Client: The target is a DUF1885 domain-containing protein from Pontibacillus yanchengensis, possibly just one domain of it.

Target: MSESAYITLVDQSKHQTITLKEIEEILEMYQLICQKTGAQLGWDYHSSSFPYNVEEIQLENTSFLLLRGNNEKYSYILMGVQTNLSNEDKNCVIQITLPNGYTQGDKNKAIEFSKYITTQVEGELILFNKRKMYFYKR

My starting nanobody, numbered sequentially rather than by an antibody scheme: QVQLQESGGGLVQAGGSLRLSCAASGSTLYIVESGWYRQAPGKEREFVAAIFVGGSTKYADSVKGRFTISRDNAKNTVYLQMNSLKPEDTAVYYCAVLQLLPGVPDYWGQGTQVTVSS

Predicted complex (target, then binder):
Amino acid sequence: MSESAYITLVDQSKHQTITLKEIEEILEMYQLICQKTGAQLGWDYHSSSFPYNVEEIQLENTSFLLLRGNNEKYSYILMGVQTNLSNEDKNCVIQITLPNGYTQGDKNKAIEFSKYITTQVEGELILFNKRKMYFYKR
Amino acid sequence: QVQLQESGGGLVQAGGSLRLSCAASGSTLYIVESGWYRQAPGKEREFVAAIFVGGSTKYADSVKGRFTISRDNAKNTVYLQMNSLKPEDTAVYYCAVLQLLPGVPDYWGQGTQVTVSS
Repeated sequence: MSESAYITLVDQSKHQTITLKEIEEILEMYQLICQKTGAQLGWDYHSSSFPYNVEEIQLENTSFLLLRGNNEKYSYILMGVQTNLSNEDKNCVIQITLPNGYTQGDKNKAIEFSKYITTQVEGELILFNKRKMYFYKR
Repeated sequence: QVQLQESGGGLVQAGGSLRLSCAASGSTLYIVESGWYRQAPGKEREFVAAIFVGGSTKYADSVKGRFTISRDNAKNTVYLQMNSLKPEDTAVYYCAVLQLLPGVPDYWGQGTQVTVSS
């Protein structure tokens, strides 16, 4: 079955909205950090840290990012942006989805990416196990 | 809303073949994944196969090499070709789709029975 994690942009967040392009940029920064860490430690860390090719998929009225695994250990991760429908809060939400048939590798990476993205946007994270984490100063 | 109708189930002897169909109707836009699951009596529902927007496929280890998922976009229909069937493949087979929209992420069919006799 599919599972989702949610990153909510709150008033205390760095920004209150985000685009798919900005999420792509955050993921590119993740890759650069992993590359620099590998170089400092003397091995190729970056090629194993982000085992996906990123595609933007256009649907009729919306779009999302598809992270397509580049080897047998990784299948797919989906990332989309939506607006919270609560009348009291109209927060921007990043939804990170593990589609049906996802691998343990995908889940481990989705957790890593969820935490990293939430750190960069200073948001509120609800993980796949429903654990709630805060990445903004309160 | 998406409506899913499975067909093609039945009784088959071990080593035989069946082809399941899942016809989708209604609001079929935004489907990013279509797949098959199965549930044997007294067991949890388990993943069988999926086909993603763009054509990539995924299979459970227990069916690799025997089952093939495919899609006919013109008919909004997903197929599961099941070859070299074993008694262990006996289950109710469910079609499911994932839409990436606010609200309901998964839709399920009502299931079709596959029975493999020894």

What is the site like?

Consultant: It spans several strands and neighboring loops, mixing hydrophobic and polar side chains. All structures and binding changes here come from computation, not measurement. The starting nanobody, our first parent sequence, has no reliable placement on the target.

Client: So its residues have no known partners. Evaluate L101G in CDR3: better binder, worse, or equivalent?

Consultant: A worse binder, by prediction. The mutant also lacks a reliable placement, so contacts offer no explanation.

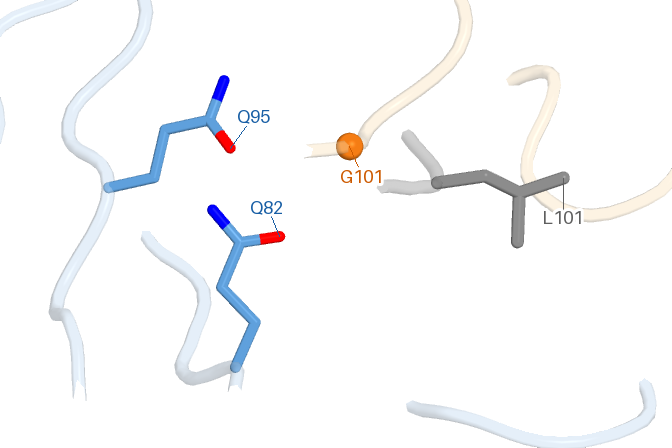
Binder L101G near target Q82 and Q95, with the old side chain gray, the new one orange and target residues blue. Throughout, dashed lines are the polar contacts of just the one model drawn; the discussion ignores those that don't recur across predictions.

Client: Compared with the parent sequence, does F52Y in CDR2 plus L98W in CDR3 improve binding?

Consultant: No, predicted binding declines. The binding mode stays uncertain, and neither mutation can be blamed individually.

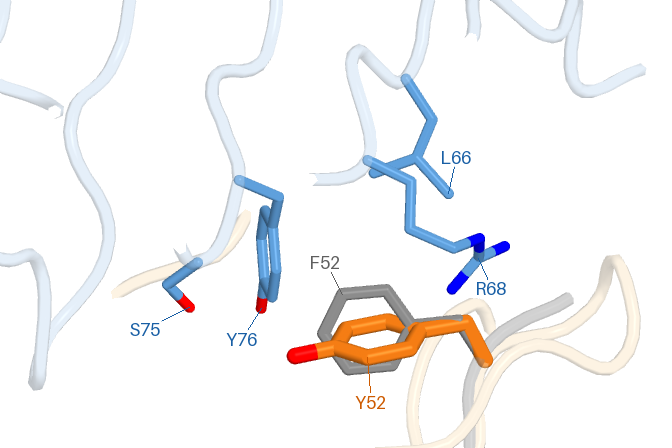
F52Y near target L66, R68, S75 and Y76, with the old binder superimposed on the mutant's pose.

Client: Would E33H, in CDR1, hurt how this binder sticks?

Consultant: Yes, it's predicted to hurt. Histidine removes the negative charge, yet no dependable interface emerges.

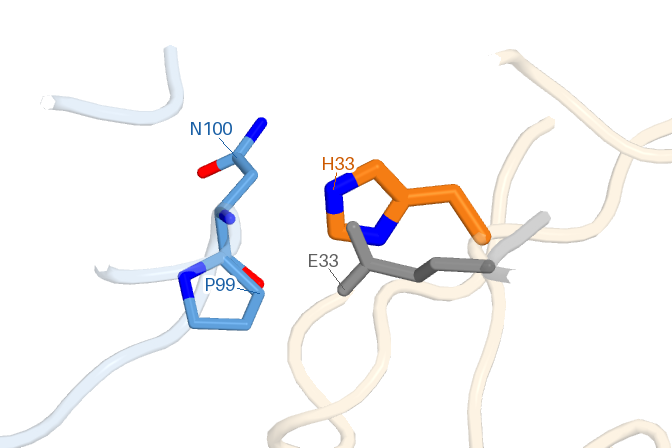
E33H beside target P99 and N100.

Client: Consider K58Y in CDR2 with L98I in CDR3. Does that raise, lower or preserve binding?

Consultant: It lowers predicted binding. With docking still unresolved, the cause is unclear.

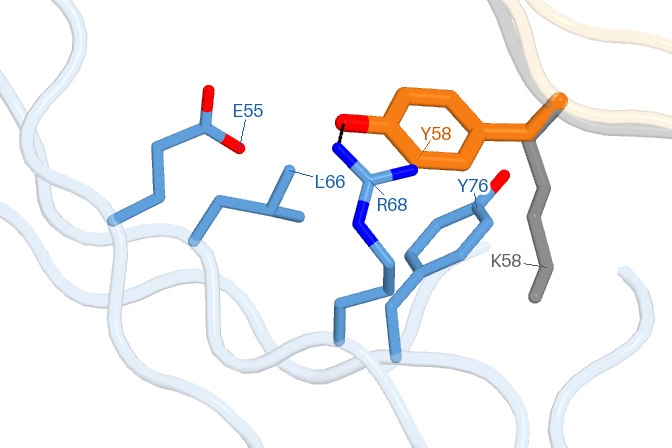
K58Y near target E55, L66, R68 and Y76, with the old binder superimposed on the mutant's pose.

Client: Evaluate E33Q, at that same CDR1 glutamate: better, worse or equivalent?

Consultant: A far better predicted binder, and the new parent sequence. The nanobody now docks convincingly, with Q33 resting against target P99 and N100 and hydrogen-bonding to N100's side chain and backbone. Glutamine keeps glutamate's reach but is neutral and can donate hydrogen bonds. Histidine probably lacks the geometry to do this job.

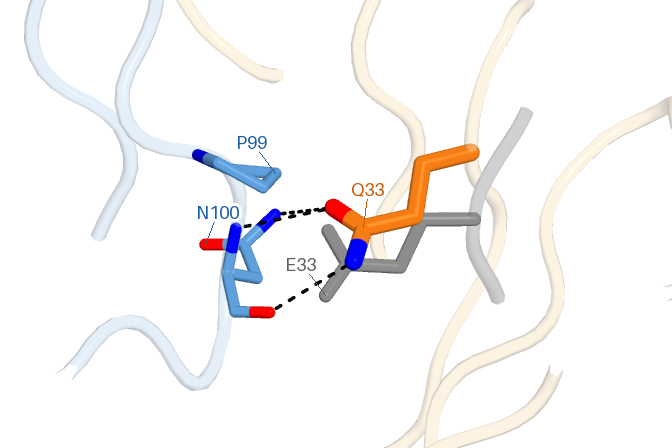
E33Q beside target P99 and N100.

Client: In this parent sequence, Y30 in CDR1 lies against target L59 and T62. Does Y30K improve binding?

Consultant: No, predicted binding falls sharply, and the docking becomes unreliable. A charged, flexible lysine probably suits this partly hydrophobic patch poorly.

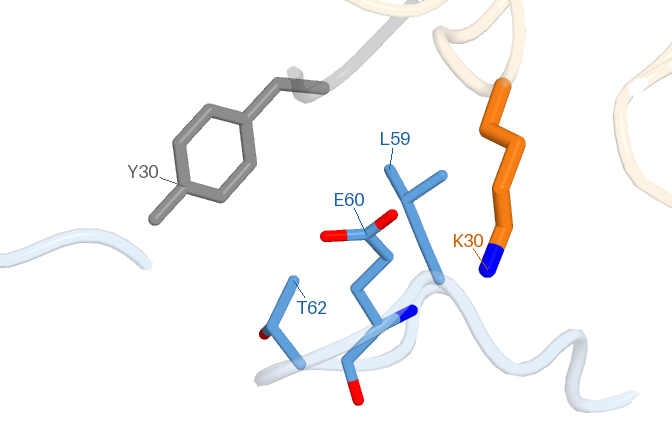
Y30K near target L59, E60 and T62, with the mutant superimposed on the parent's pose.

Client: G54 in CDR2 only grazes target I57. Would G54F hurt?

Consultant: Yes, it's expected to. The new ring meets target L66 and Y76, but binder F52 loses target L66 and L78, and binder S56 trades its hydrogen bond to target R68 for one to Y76. The added bulk seems to displace useful neighbors.

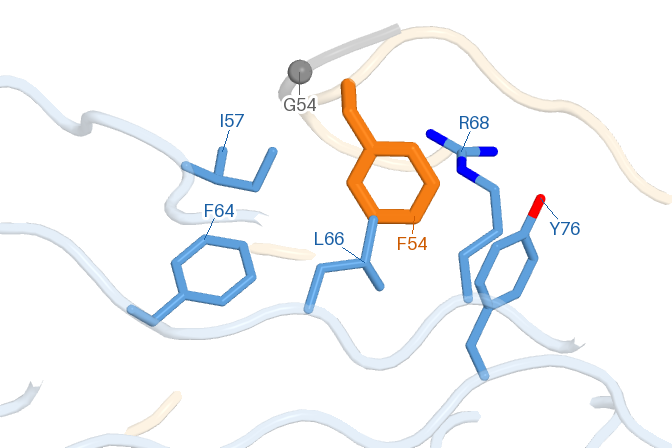
G54F among target I57, F64, L66, R68 and Y76.

Client: Binder L98 nestles against target S2, T97 and P99. Does L98Y raise, lower or preserve binding?

Consultant: It lowers it greatly in the prediction, leaving no trustworthy placement. The ring may be too large for this space.

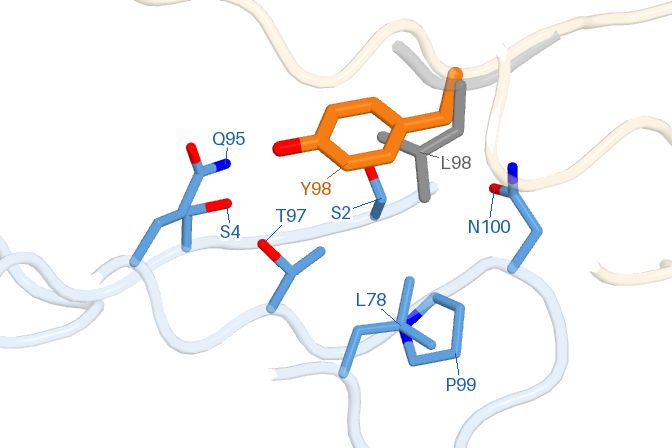
L98Y near target S2, T97 and P99, with the mutant superimposed on the parent's pose.

Client: L100 in CDR3 contacts target F64, L78 and Q95, and its backbone hydrogen-bonds to target Q82. Evaluate L100G.

Consultant: A much worse predicted binder, with no settled docking. Glycine likely removes a hydrophobic anchor and loosens the loop.

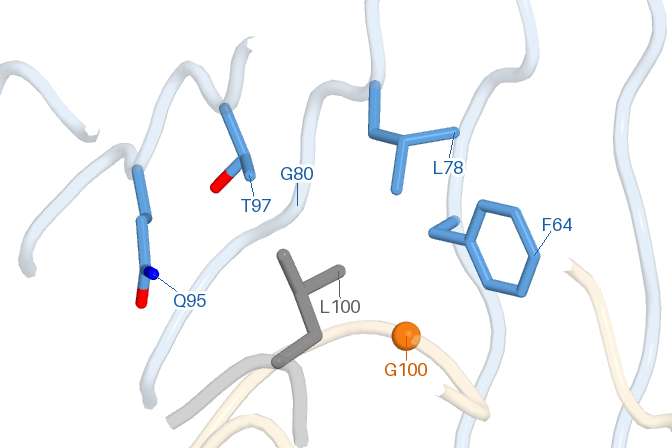
L100G facing target F64, L78, Q95 and T97.

Client: Back to binder L98, against target S2, T97 and P99. Does L98M improve binding?

Consultant: No, modelled binding drops steeply and the placement is again uncertain. Methionine is hydrophobic and similar in size, so leucine's branched shape seems to matter.

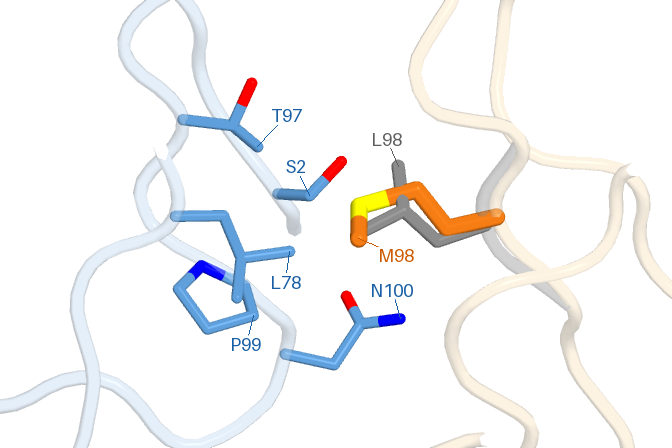
L98M near target S2, T97 and P99.

Client: P102 in CDR3 sits against target Y6 and Q82. Would P102R hurt?

Consultant: Yes, badly, according to the prediction. Arginine keeps only the Y6 contact. Binder L100 loses target Q95 and its backbone hydrogen bond to Q82, and binder G103 loses its backbone bond to target Y6. Proline's rigidity probably holds these neighbors in position.

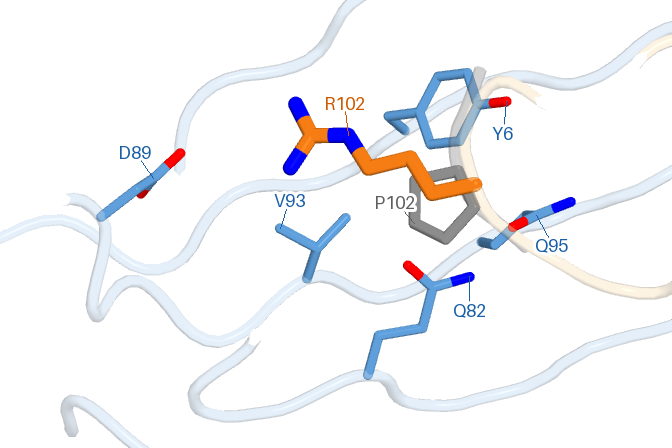
P102R near target Y6, Q82 and Q95.

Client: Consider G54N, at the binder glycine that brushes target I57. Does it raise, lower or preserve binding?

Consultant: It raises predicted binding, so this mutant becomes the parent sequence. N54 leans on target I57 and hydrogen-bonds to target E55. A compact amide apparently adds contacts where phenylalanine was disruptive.

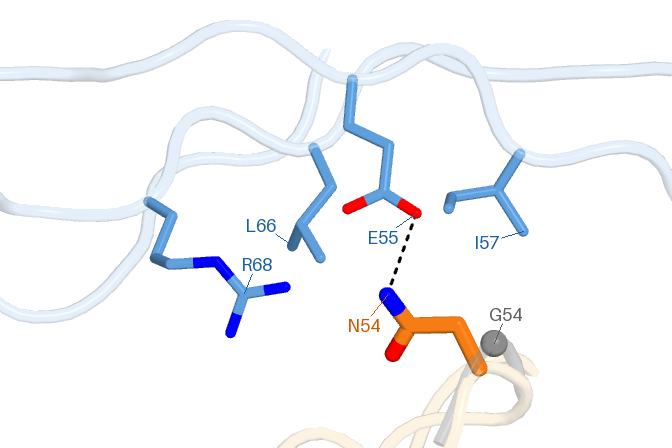
G54N near target E55, I57, L66 and R68.

Client: Binder Y30 now rests on target T62, and binder K58 on target S75. Evaluate Y30L with K58N.

Consultant: A better predicted binder, and both mutations join the parent sequence. L30 only skims target L59 and T62, while N58 hydrogen-bonds to target S75 and the backbone of target G101. Those bonds could explain the gain, but neither mutation appears alone, so the credit stays shared.

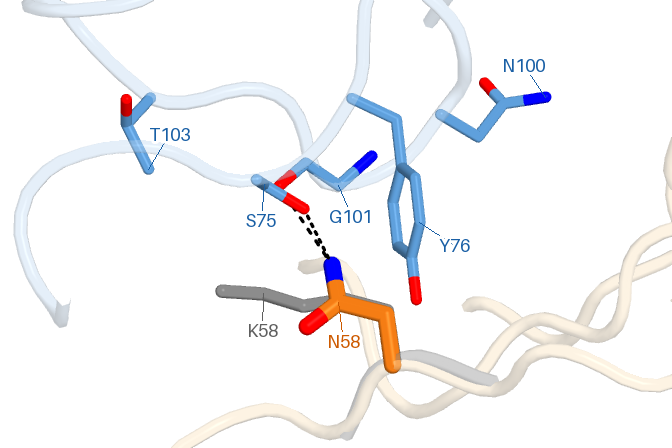
K58N near target S75, Y76, N100 and G101.

Client: In CDR3, L101 lightly touches target Y6, Q82 and Q95, and V104 has no lasting target contact. Does L101G with V104P improve binding?

Consultant: No, computed binding declines. Binder G101 skims target Q82 and Q95, P104 makes no stable contact, and binder L100 loses target L78, Q95 and T97. The pair may reshape the loop around that anchor.

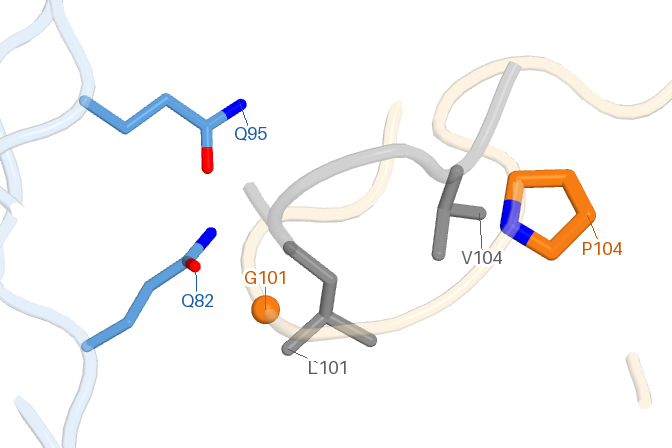
L101G and V104P, with target Q82 and Q95.

Client: The backbone of G103 in CDR3 hydrogen-bonds to target Y6. Would G103N hurt?

Consultant: No, likely no real effect on predicted binding, and the parent sequence stays. The bond survives, presumably because it needs no side chain. Binder N58 gains contact with target Y76, without evident benefit.

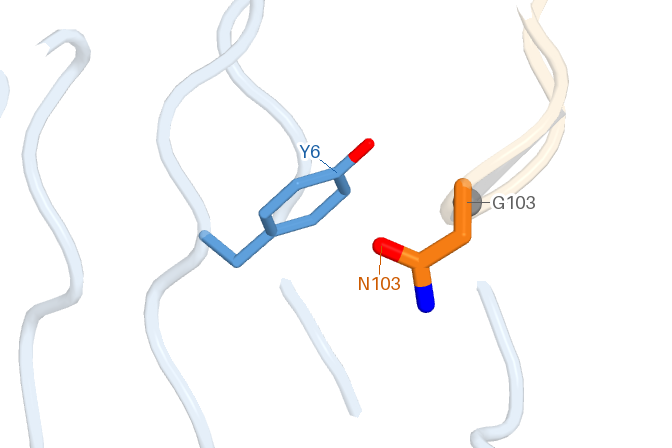
G103N beside target Y6.

Client: L29 in CDR1 lies against target E60. Does L29S raise, lower or preserve binding?

Consultant: It roughly preserves predicted binding and isn't carried forward. Serine keeps the contact and adds a hydrogen bond to target E60, perhaps merely replacing bonds to water.

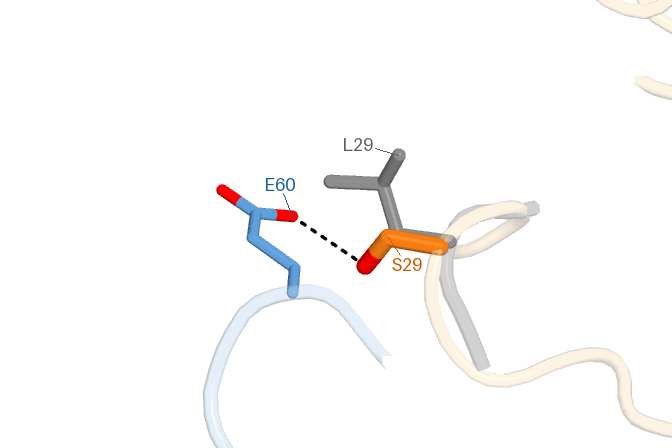
L29S beside target E60.

Client: A50 in CDR2 grazes target N100. Binder L100 contacts target F64, L78, Q95 and T97, with its backbone bonded to Q82. Evaluate A50N with L100S.

Consultant: A far worse predicted binder, with no credible docking. Losing the leucine could suffice, as L100G suggests, but the part A50N plays is unknown.

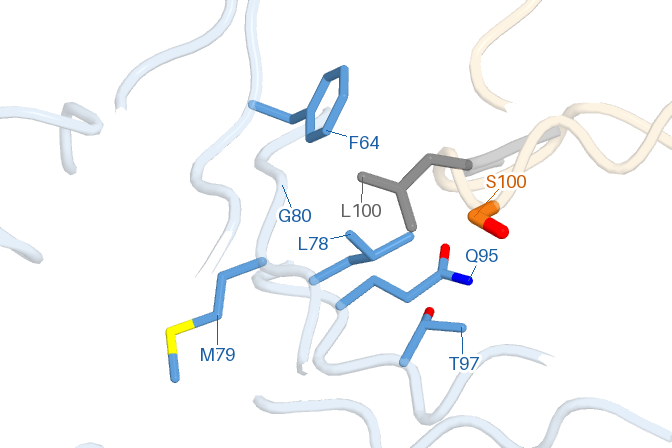
L100S facing target F64, L78, Q95 and T97.

Client: Binder V104 has no persistent target partner. Does V104P alone improve binding?

Consultant: No, predicted binding declines. P104 finds no steady partner either. Binder L100 gains target L59 but loses L78 and Q95, and binder L98 loses target T97. Proline probably bends the loop out of register, which could also account for the decline when paired with L101G.

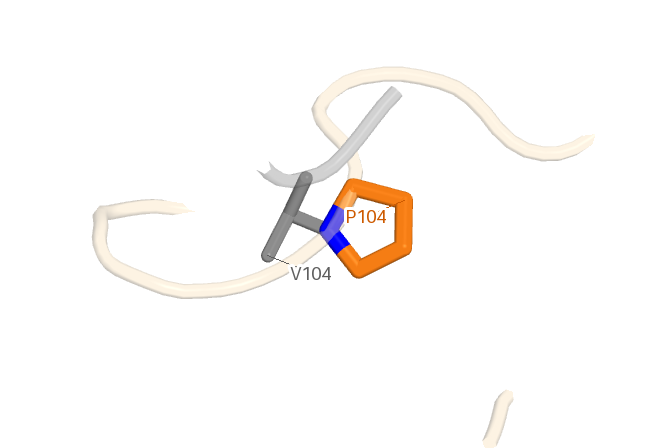
V104P, with no target residue close enough to be drawn.

Client: Which design comes out best overall?

Consultant: The one carrying Y30L, E33Q, G54N and K58N. It has a confidently modelled interface and is predicted to bind far better than the start.

Its sequence: QVQLQESGGGLVQAGGSLRLSCAASGSTLLIVQSGWYRQAPGKEREFVAAIFVNGSTNYADSVKGRFTISRDNAKNTVYLQMNSLKPEDTAVYYCAVLQLLPGVPDYWGQGTQVTVSS

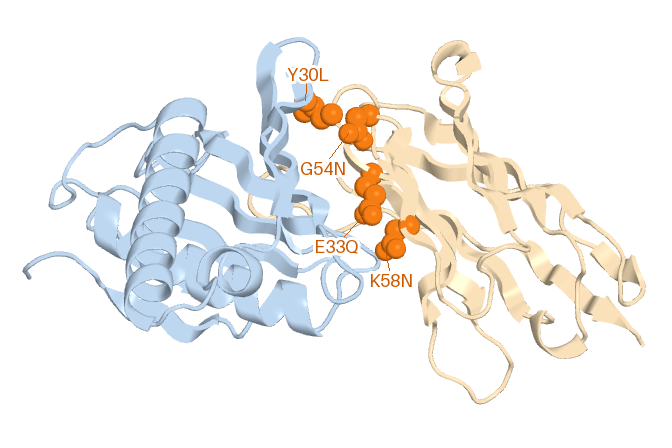
The final complex, with the target pale blue, the binder pale orange and side chains differing from the start as orange spheres.

Client: What does this target want from a binder?

Consultant: The predictions favor neutral amides facing its polar residues: binder Q33 at target N100 above all, N54 at target E55, and possibly N58 at target S75 and G101.

They also favor closely fitted hydrophobic side chains. Binder L98 meets target T97 and P99, L100 covers target F64 and L78, and P102 appears to brace CDR3 against target Y6 and Q82. Binder F52 and V53 extend the packing across target L59, F64, L66 and Y76, while framework Y37 and F47 flank target N100, though no mutant isolates their contributions.

Binder positions 29 and 103 tolerate the small polar replacements tried. The predictions argue against lysine at 30, glutamate or histidine at 33, a bulky ring at 54, replacing L98, L100 or P102, and proline at 104. Above all, they disfavor mutations that gain a contact while dislodging the neighboring anchors.